The binder covered a surface of β-strands and adjoining loops, with both hydrophobic and charged side chains, on a DUF2147 domain-containing protein from Pseudovibrio. Every structure and outcome here came from computational prediction, and no binding was measured.

Target sequence: MIRFLNASIKRLSIALSLFLLSYLHSFAGDPTGVWLRASGTSKIKITKCGEAYCGHLAWVKDPRNDIHNPDKSKRNRPLRGIQTVIDMKPDGENSWSGSLYNALDGKTYKGKMKLLSANKLSLKGCVLGGLICKGENWTRTQ

Starting minibinder, 87 residues: MKTMWDAVFKSVNILIKKSNKKEEFLKKANKLLKETLKKPGSPDALALDFKDKLFEYWSKSPDIPEEAKKEAIKEVAEVFKELPFEI

Here is the predicted structure of the unmutated complex.
């Protein structure tokens, strides 16, 4: 009885160690930081906003105003500083869902964000309930 | 020259032609179009908003063949892929 109990404890301890190690690897991803667009034309700064993540244009290669914004009172504001990554909430491991604002057309898309590695972030804008997506990978600069 | 409205209207025409309930579909589409055109926004943004809302209606409809649904989606996807995107 004691010998069987010791064997069961060792098996449970091994399982807990393997589970904990798996859990630690899963918990490593943090999307906060400054990210450079693949084309090199903009940077976003991602920060925590409540229980979600938000992102703002930190830099744009070609400074412009937010002229297509559906709110006419916002059309004279510069693109630098606007929020483009909106309320990205966890939807899986290193994965988030929220909204993305595209200043070129003034539309807010369903957004998907995924941390592919410590320094590589996927951002996608989607239409038709998520059936059609386009996006690119971003590289961490900070 | 091809606008997002061109793609959306072509997409809707494909669906109407293949629908078993053409008048019901057209009535729904016209109502949503009227509501959409009252909203502020760029022409491309309004076209996509109209299509997104109409998609909620027809995507699960048994009255439209799945091949027609795929063709209609493809028309919008082709223009969407070429839209400039700045995040």
């Amino acid at each position: 009885m004691i010998r069987f109990l010791n064997a069961s404890i060792k098996r449970l301890s091994i399982a807990l160690s393997l589970f904990l190690l798996s859990y630690l690897h899963s918990f490593a991803g943090d999307p906060t930081g400054v990210w450079l667009r693949a084309s090199g034309t903009s940077k976003i700064k991602i920060t925590k906003c409540g229980e979600a993540y938000c992102g703002h244009l930190a830099w744009v290669k070609d400074p412009r105003n937010d002229i297509h914004n559906p709110d006419k009172s916002k059309r004279n504001r510069p693109l630098r500083g606007i929020q483009t990554v909106i309320d990205m909430k966890p939807d899986g491991e290193n994965s988030w869902s929220g909204s993305l604002y595209n200043a070129l057309d003034g539309k807010t898309y369903k957004g998907k964000m995924k941390l592919l590695s410590a320094n590589k972030l996927s951002l996608k804008g989607c239409v038709l309930g998520g059936l059609i997506c386009k996006g690119e990978n971003w590289t961490r600069t900070q | 020259m091809k606008t997002m409205w061109d793609a959306v209207f072509k997409s809707v025409n494909i669906l109407i032609k293949k629908s078993n309930k053409k008048e019901e579909f057209l009535k729904k589409a016209n109502k949503l179009l009227k509501e959409t055109l009252k909203k502020p926004g760029s022409p491309d943004a309004l076209a996509l908003d109209f299509k997104d809302k109409l998609f909620e209606y027809w995507s699960k409809s048994p009255d439209i063949p799945e091949e027609a649904k795929k063709e209609a989606i493809k028309e919008v996807a082709e223009v969407f892929k070429e839209l400039p995107f700045e995040i």

The binder met the target mainly through helix 3, helix 4 and its C-terminal tail. Each candidate carried replacements in the binder and was compared with the template, the best design up to that point.

## Candidate 1: E71K

The E71K variant was predicted to bind the target less well than the template. E71, in helix 4, had no steady target contact, yet the charge reversal left the complex without a reliable model. The contacts did not explain why.

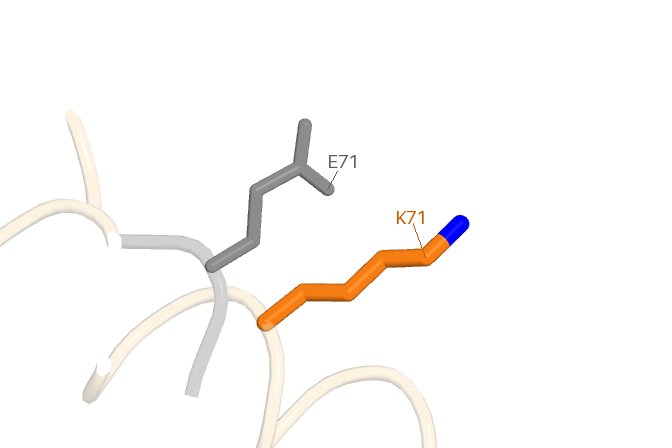
E71K, with no target residue near enough to draw; close-ups show the old side chain in gray, the new in orange and target residues in blue. Throughout, dashed lines are the polar contacts of just the one model drawn; some don't hold up in repeat predictions, and the text doesn't count them.

## Candidate 2: I73R + F80S

After I73R + F80S, predicted affinity was lower, and the binder could not be placed with confidence. In helix 4, I73 had rested on target L128 and I132, and F80 on target Y109, V127, I132, C133 and K134. Charged or small polar side chains probably suited this largely hydrophobic patch poorly, though their effects could not be separated.

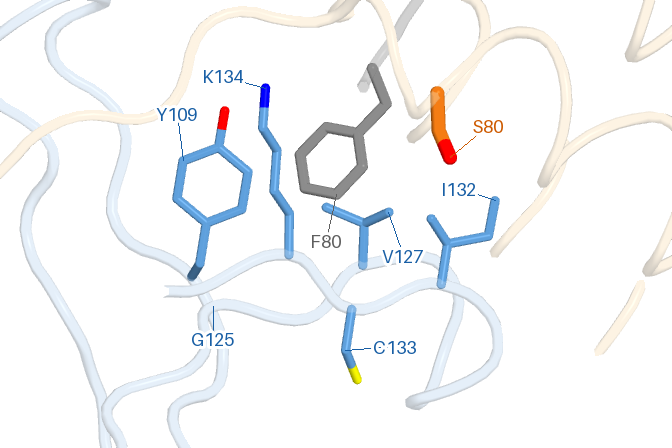
F80S with target Y109, V127, I132, C133 and K134.

## Candidate 3: F80L + E86T

F80L + E86T counted as a loss for predicted binding, with no dependable pose. Leucine offered less packing surface than the F80 ring, and threonine could not reproduce the salt bridges from tail residue E86 to target R37 and R64. Either could have been responsible.

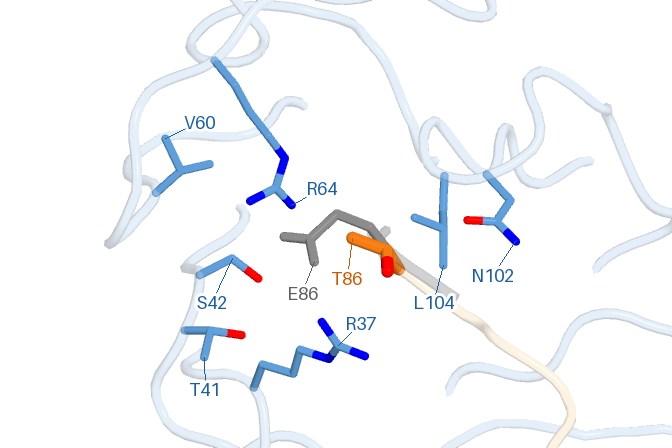
E86T with target R37, R64, N102 and L104.

## Candidate 4: P40G

For P40G, the prediction was improved binding, and this candidate became the template. The proline, in the loop before helix 3, had only grazed target P70, and glycine brushed target H68, P70 and R75. Nearby, binder S42 gained packing and a backbone-to-backbone hydrogen bond with target D105, suggesting that a more flexible loop settled more easily.

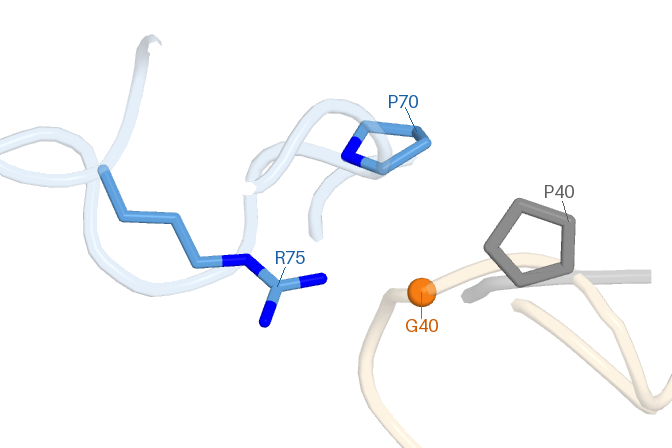
P40G with target P70 and R75.

## Candidate 5: L48R

The L48R variant was modelled as a poorer binder than the template. L48, in helix 3, had packed against target K107 and V127, whereas arginine lay on target Y109 and hydrogen-bonded to the T108 backbone. Binder S42 lost its hold on target D105, and binder D52 its hydrogen bond to target L128. The long, positive side chain may have shifted the helix.

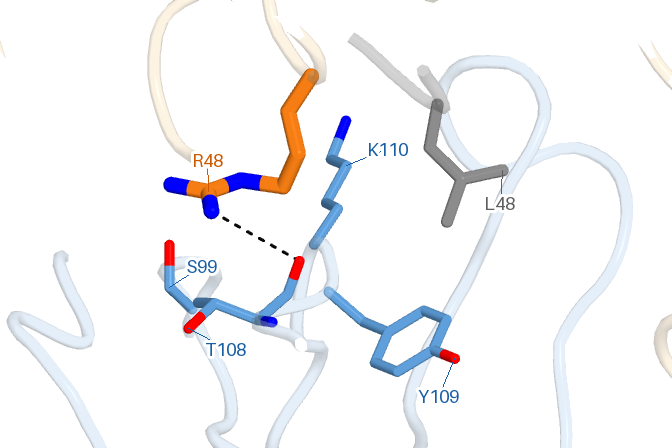
L48R with target T108, Y109 and K110, the old binder overlaid on the new pose.

## Candidate 6: F80W + F85E

After F80W + F85E, computed affinity was far lower, and no reliable pose emerged. Tail residue F85 had packed on target Y109, G125 and K134, sharing Y109 and K134 with binder F80. The pair enlarged one ring and turned the other into a carboxylate, and this candidate alone could not apportion the loss.

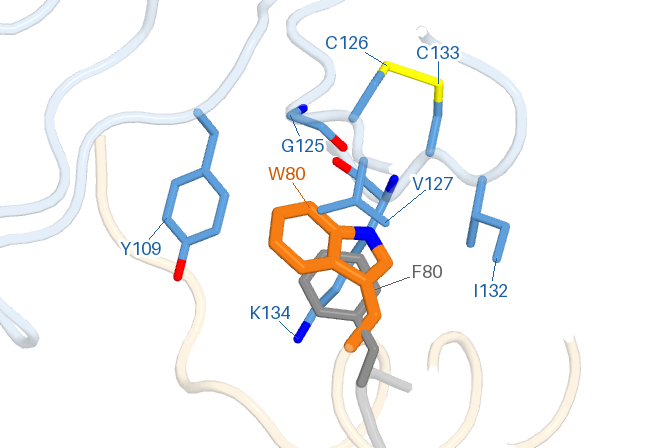
F80W with target Y109, G125, V127, I132 and K134.

## Candidate 7: F80N

F80N was a heavy loss for predicted binding, leaving the binder's placement uncertain. Asparagine is small and polar, and presumably could not cover the patch around target Y109, V127 and I132 as the phenyl ring had.

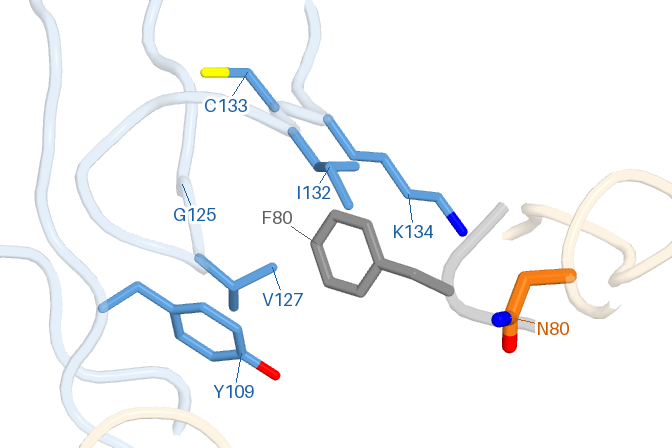
F80N overlaid on the earlier design's pose, with target Y109, V127 and I132.

## Candidate 8: D52M

For D52M, the prediction was weakened binding, without a trustworthy pose. D52, in helix 3, had formed a salt bridge with target K107, packed on V127 and hydrogen-bonded to the L128 backbone. Methionine could offer packing but little to replace the polar interactions.

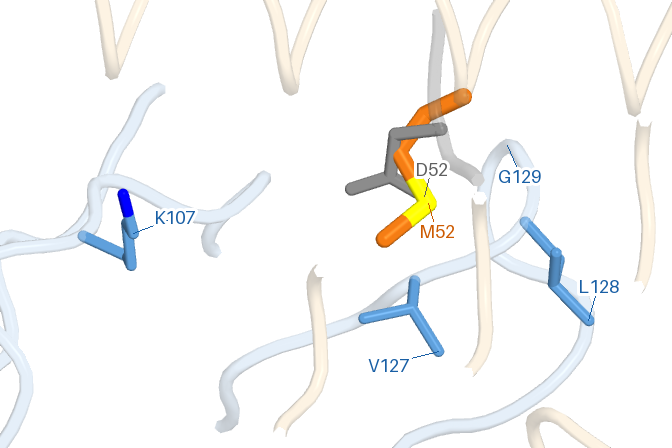
D52M with target K107, V127, L128 and G129.

## Candidate 9: F55M

The F55M variant was predicted to be a far worse binder than the template, and its pose was unresolved. F55, in helix 3, had lain against target L128 and L131. Methionine is also hydrophobic, so the size or rigidity of the ring probably mattered.

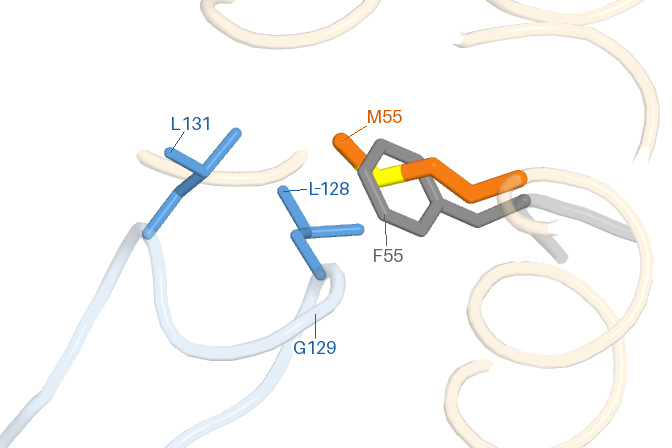
F55M with target L128, G129 and L131.

## Candidate 10: D52L

After D52L, expected affinity was lower, again with no reliable placement. Leucine resembles aspartate in shape but cannot pair with target K107 or accept a hydrogen bond from the L128 backbone. Together with D52M, this suggested that hydrophobic packing was insufficient here.

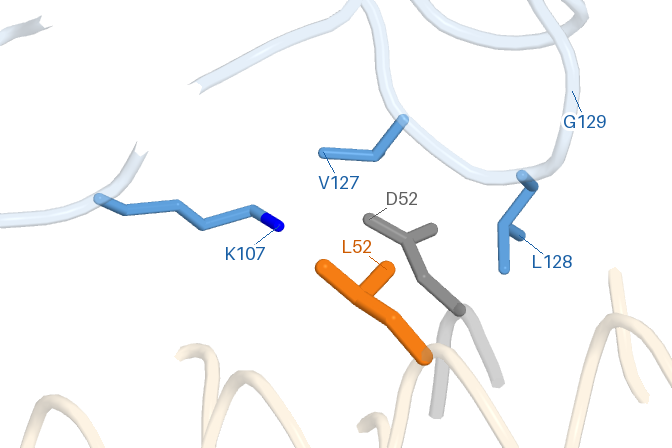
D52L overlaid on the earlier design's pose, with target K107, V127 and L128.

## Candidate 11: L48Y

L48Y was a setback for predicted binding and gave no convincing pose. Like arginine, tyrosine is larger and more polar than leucine, and may have fitted poorly against target K107 and V127.

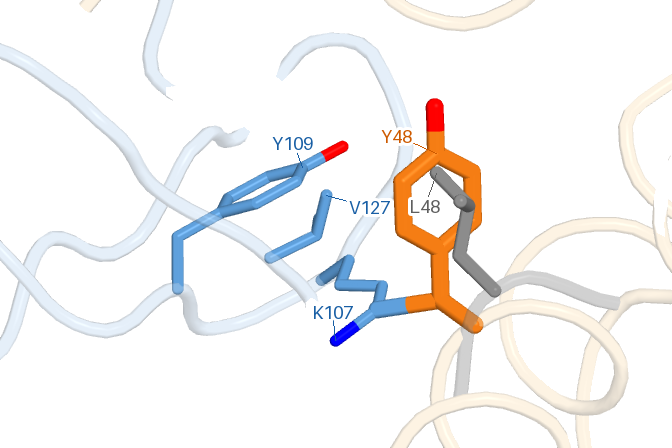
L48Y with target K107, Y109 and V127.

## Candidate 12: F80W

For F80W, predicted binding was about unchanged, and the template was kept. Tryptophan covered much the same patch as phenylalanine and made a backbone hydrogen bond to target K134, while binder K81 lost its own. Position 80 thus appeared to tolerate a larger aromatic ring, which pointed to F85E as the main liability in candidate 6, on the same template.

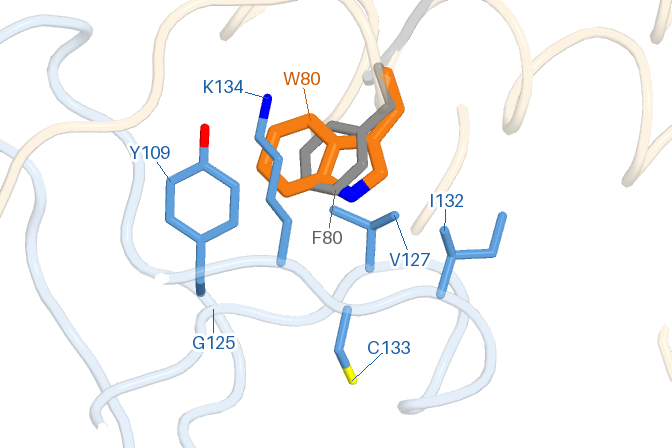
F80W with target Y109, G125, V127, I132, C133 and K134.

## Candidate 13: L83V + P84Y

The L83V + P84Y variant was predicted to bind better than the template and replaced it. In the tail, V83 kept the backbone hydrogen bond to target K134 and added packing on Y109. Y84 still lay on target L104 and gained a backbone hydrogen bond to N102, plausibly because proline's removal freed an amide NH. Binder S42 lost contact with target D105, and binder D52 its bridge to K107. Neither replacement could be credited alone.

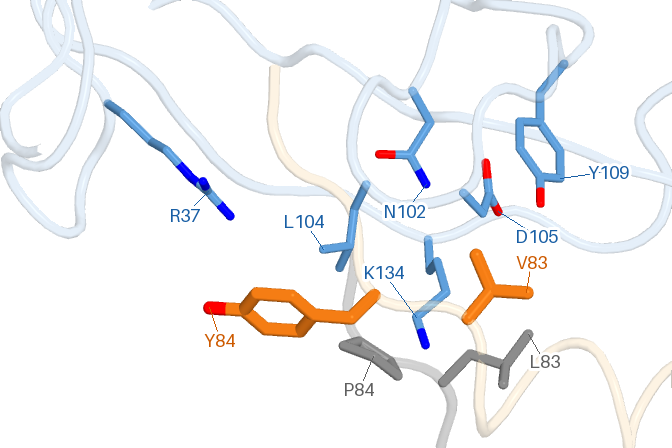
L83V + P84Y with target R37, N102, L104, Y109 and K134.

## Candidate 14: V83Y + E86V

After V83Y + E86V, modelled affinity was far lower. Y83 hydrogen-bonded to target D105 but gave up valine's contacts with Y109 and K134. V86 made backbone hydrogen bonds to target N102 and A103 but lacked the salt bridges to R37 and R64. The new contacts apparently did not compensate, though the cost of each replacement was unknown.

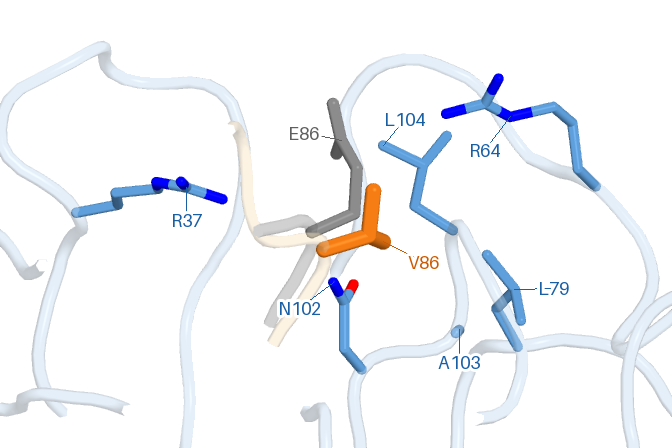
E86V with target R37, R64, N102, A103 and L104.

## Candidate 15: Y84D

Y84D was a win for predicted binding and was carried forward. Aspartate kept the backbone hydrogen bond to target N102 but lost the packing on L104, so the ring seemed dispensable. A negative charge near target R37 may have helped, although no salt bridge was seen in this comparison.

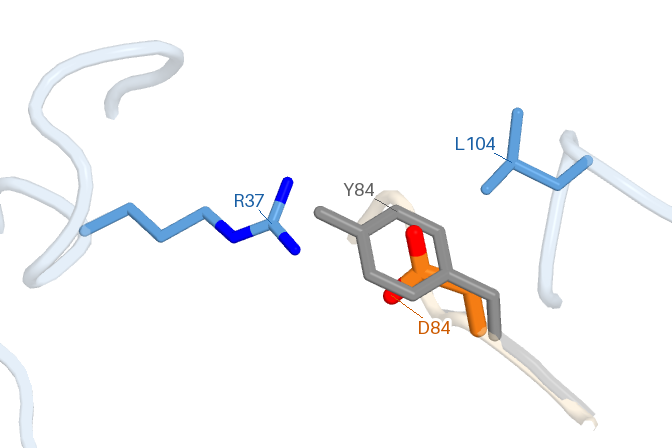
Y84D with target R37 and L104.

## Candidate 16: D44N

For D44N, the prediction was greatly weakened binding. D44, in helix 3, had only skimmed target P70 and T108, and asparagine made no steady contact. Binder S42 regained target D105, while binder L48 and D52 lost target K110. The acid may have helped position the helix, but its own contacts did not explain so large a drop.

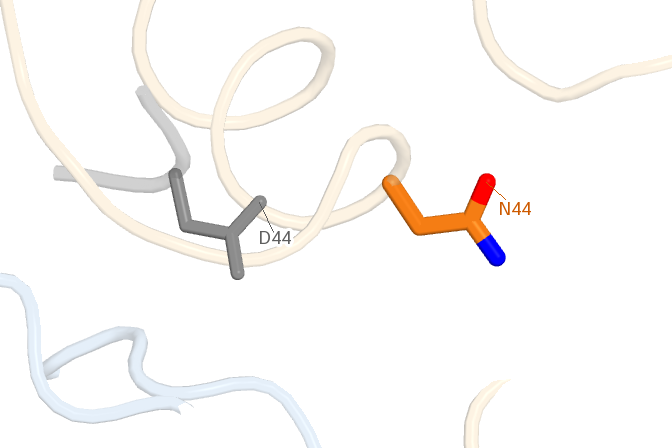
D44N, the old binder overlaid on the new pose, with no target residue near enough to draw.

## Candidate 17: S42N + K51F

The S42N + K51F variant was computed to be a better binder and became the template. Neither old residue had steadily touched the target in the preceding template. Now N42, in the loop, packed on target D105, and F51, in helix 3, on target L128, a natural partner for a phenyl ring. Binder L48 and D49 also shifted into contact with target K107. The gain belonged to the pair.

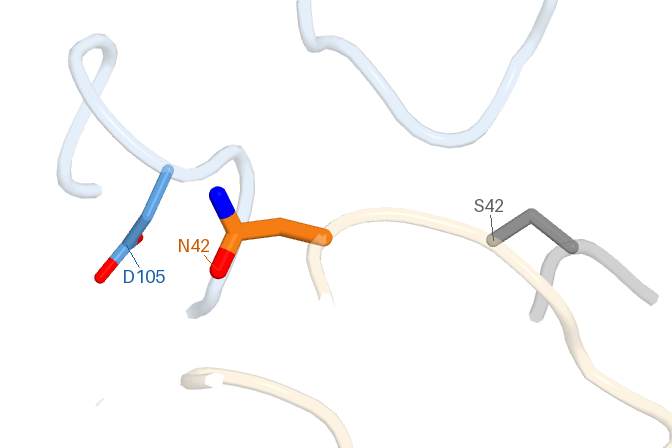
S42N with target D105, the old binder overlaid on the new pose.

## Candidate 18: D52K

After D52K, predicted affinity was far lower. Lysine packed on target L128 but lost aspartate's hydrogen bond to that backbone and its salt bridge with K107, which it probably repelled instead. Binder N42 and L48 also lost contacts.

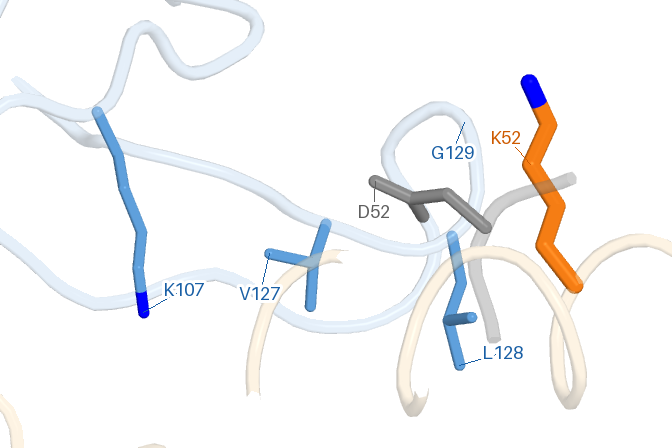
D52K with target K107, V127, L128 and G129.

## Final design

Candidate 17 was the best overall, carrying P40G + S42N + K51F + L83V + P84D relative to the start. It was predicted to bind far better than the starting design, with a confidently modelled interface in which binder D84 did form a salt bridge with target R37.

Final sequence: MKTMWDAVFKSVNILIKKSNKKEEFLKKANKLLKETLKKGGNPDALALDFFDKLFEYWSKSPDIPEEAKKEAIKEVAEVFKEVDFEI

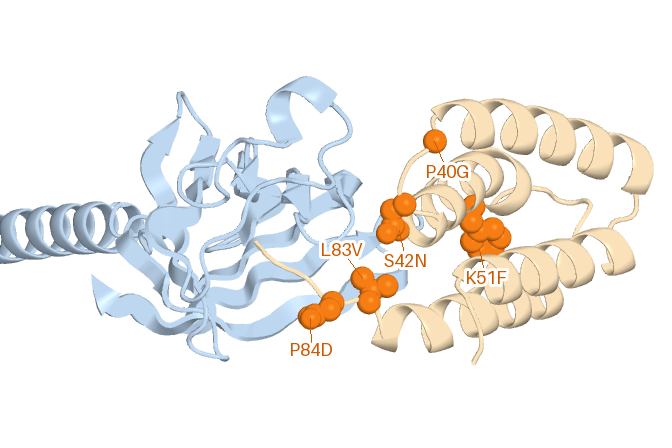
The final complex, with the target in pale blue, the binder in pale orange and side chains differing from the start as orange spheres.

## What the predictions favored

The predictions favored aromatic cover of the target's hydrophobic surface: phenylalanine or tryptophan at binder position 80 against target Y109, V127 and I132, F55 against L128 and L131, and F85 beside Y109 and G125. Leucine was preferred at 48, and binder I73 added packing on target L128 and I132.

Acids were favored near the target's basic residues, most clearly binder D52 at target K107 and the L128 backbone. Binder D84 and E86 faced target R37 and R64, although E86 was never replaced alone. The models also preferred glycine at 40 and a proline-free tail hydrogen-bonded through its backbone to target N102 and K134. Binder V83, N42 and F51 were supported only as parts of paired replacements.

Changes to avoid, by these predictions, were small polar residues at 80, methionine at 55, an acid at 85, arginine or tyrosine at 48, and hydrophobic or positive residues at 52. Binder D44 and E71 were also better left acidic, despite having little or no direct contact with the target.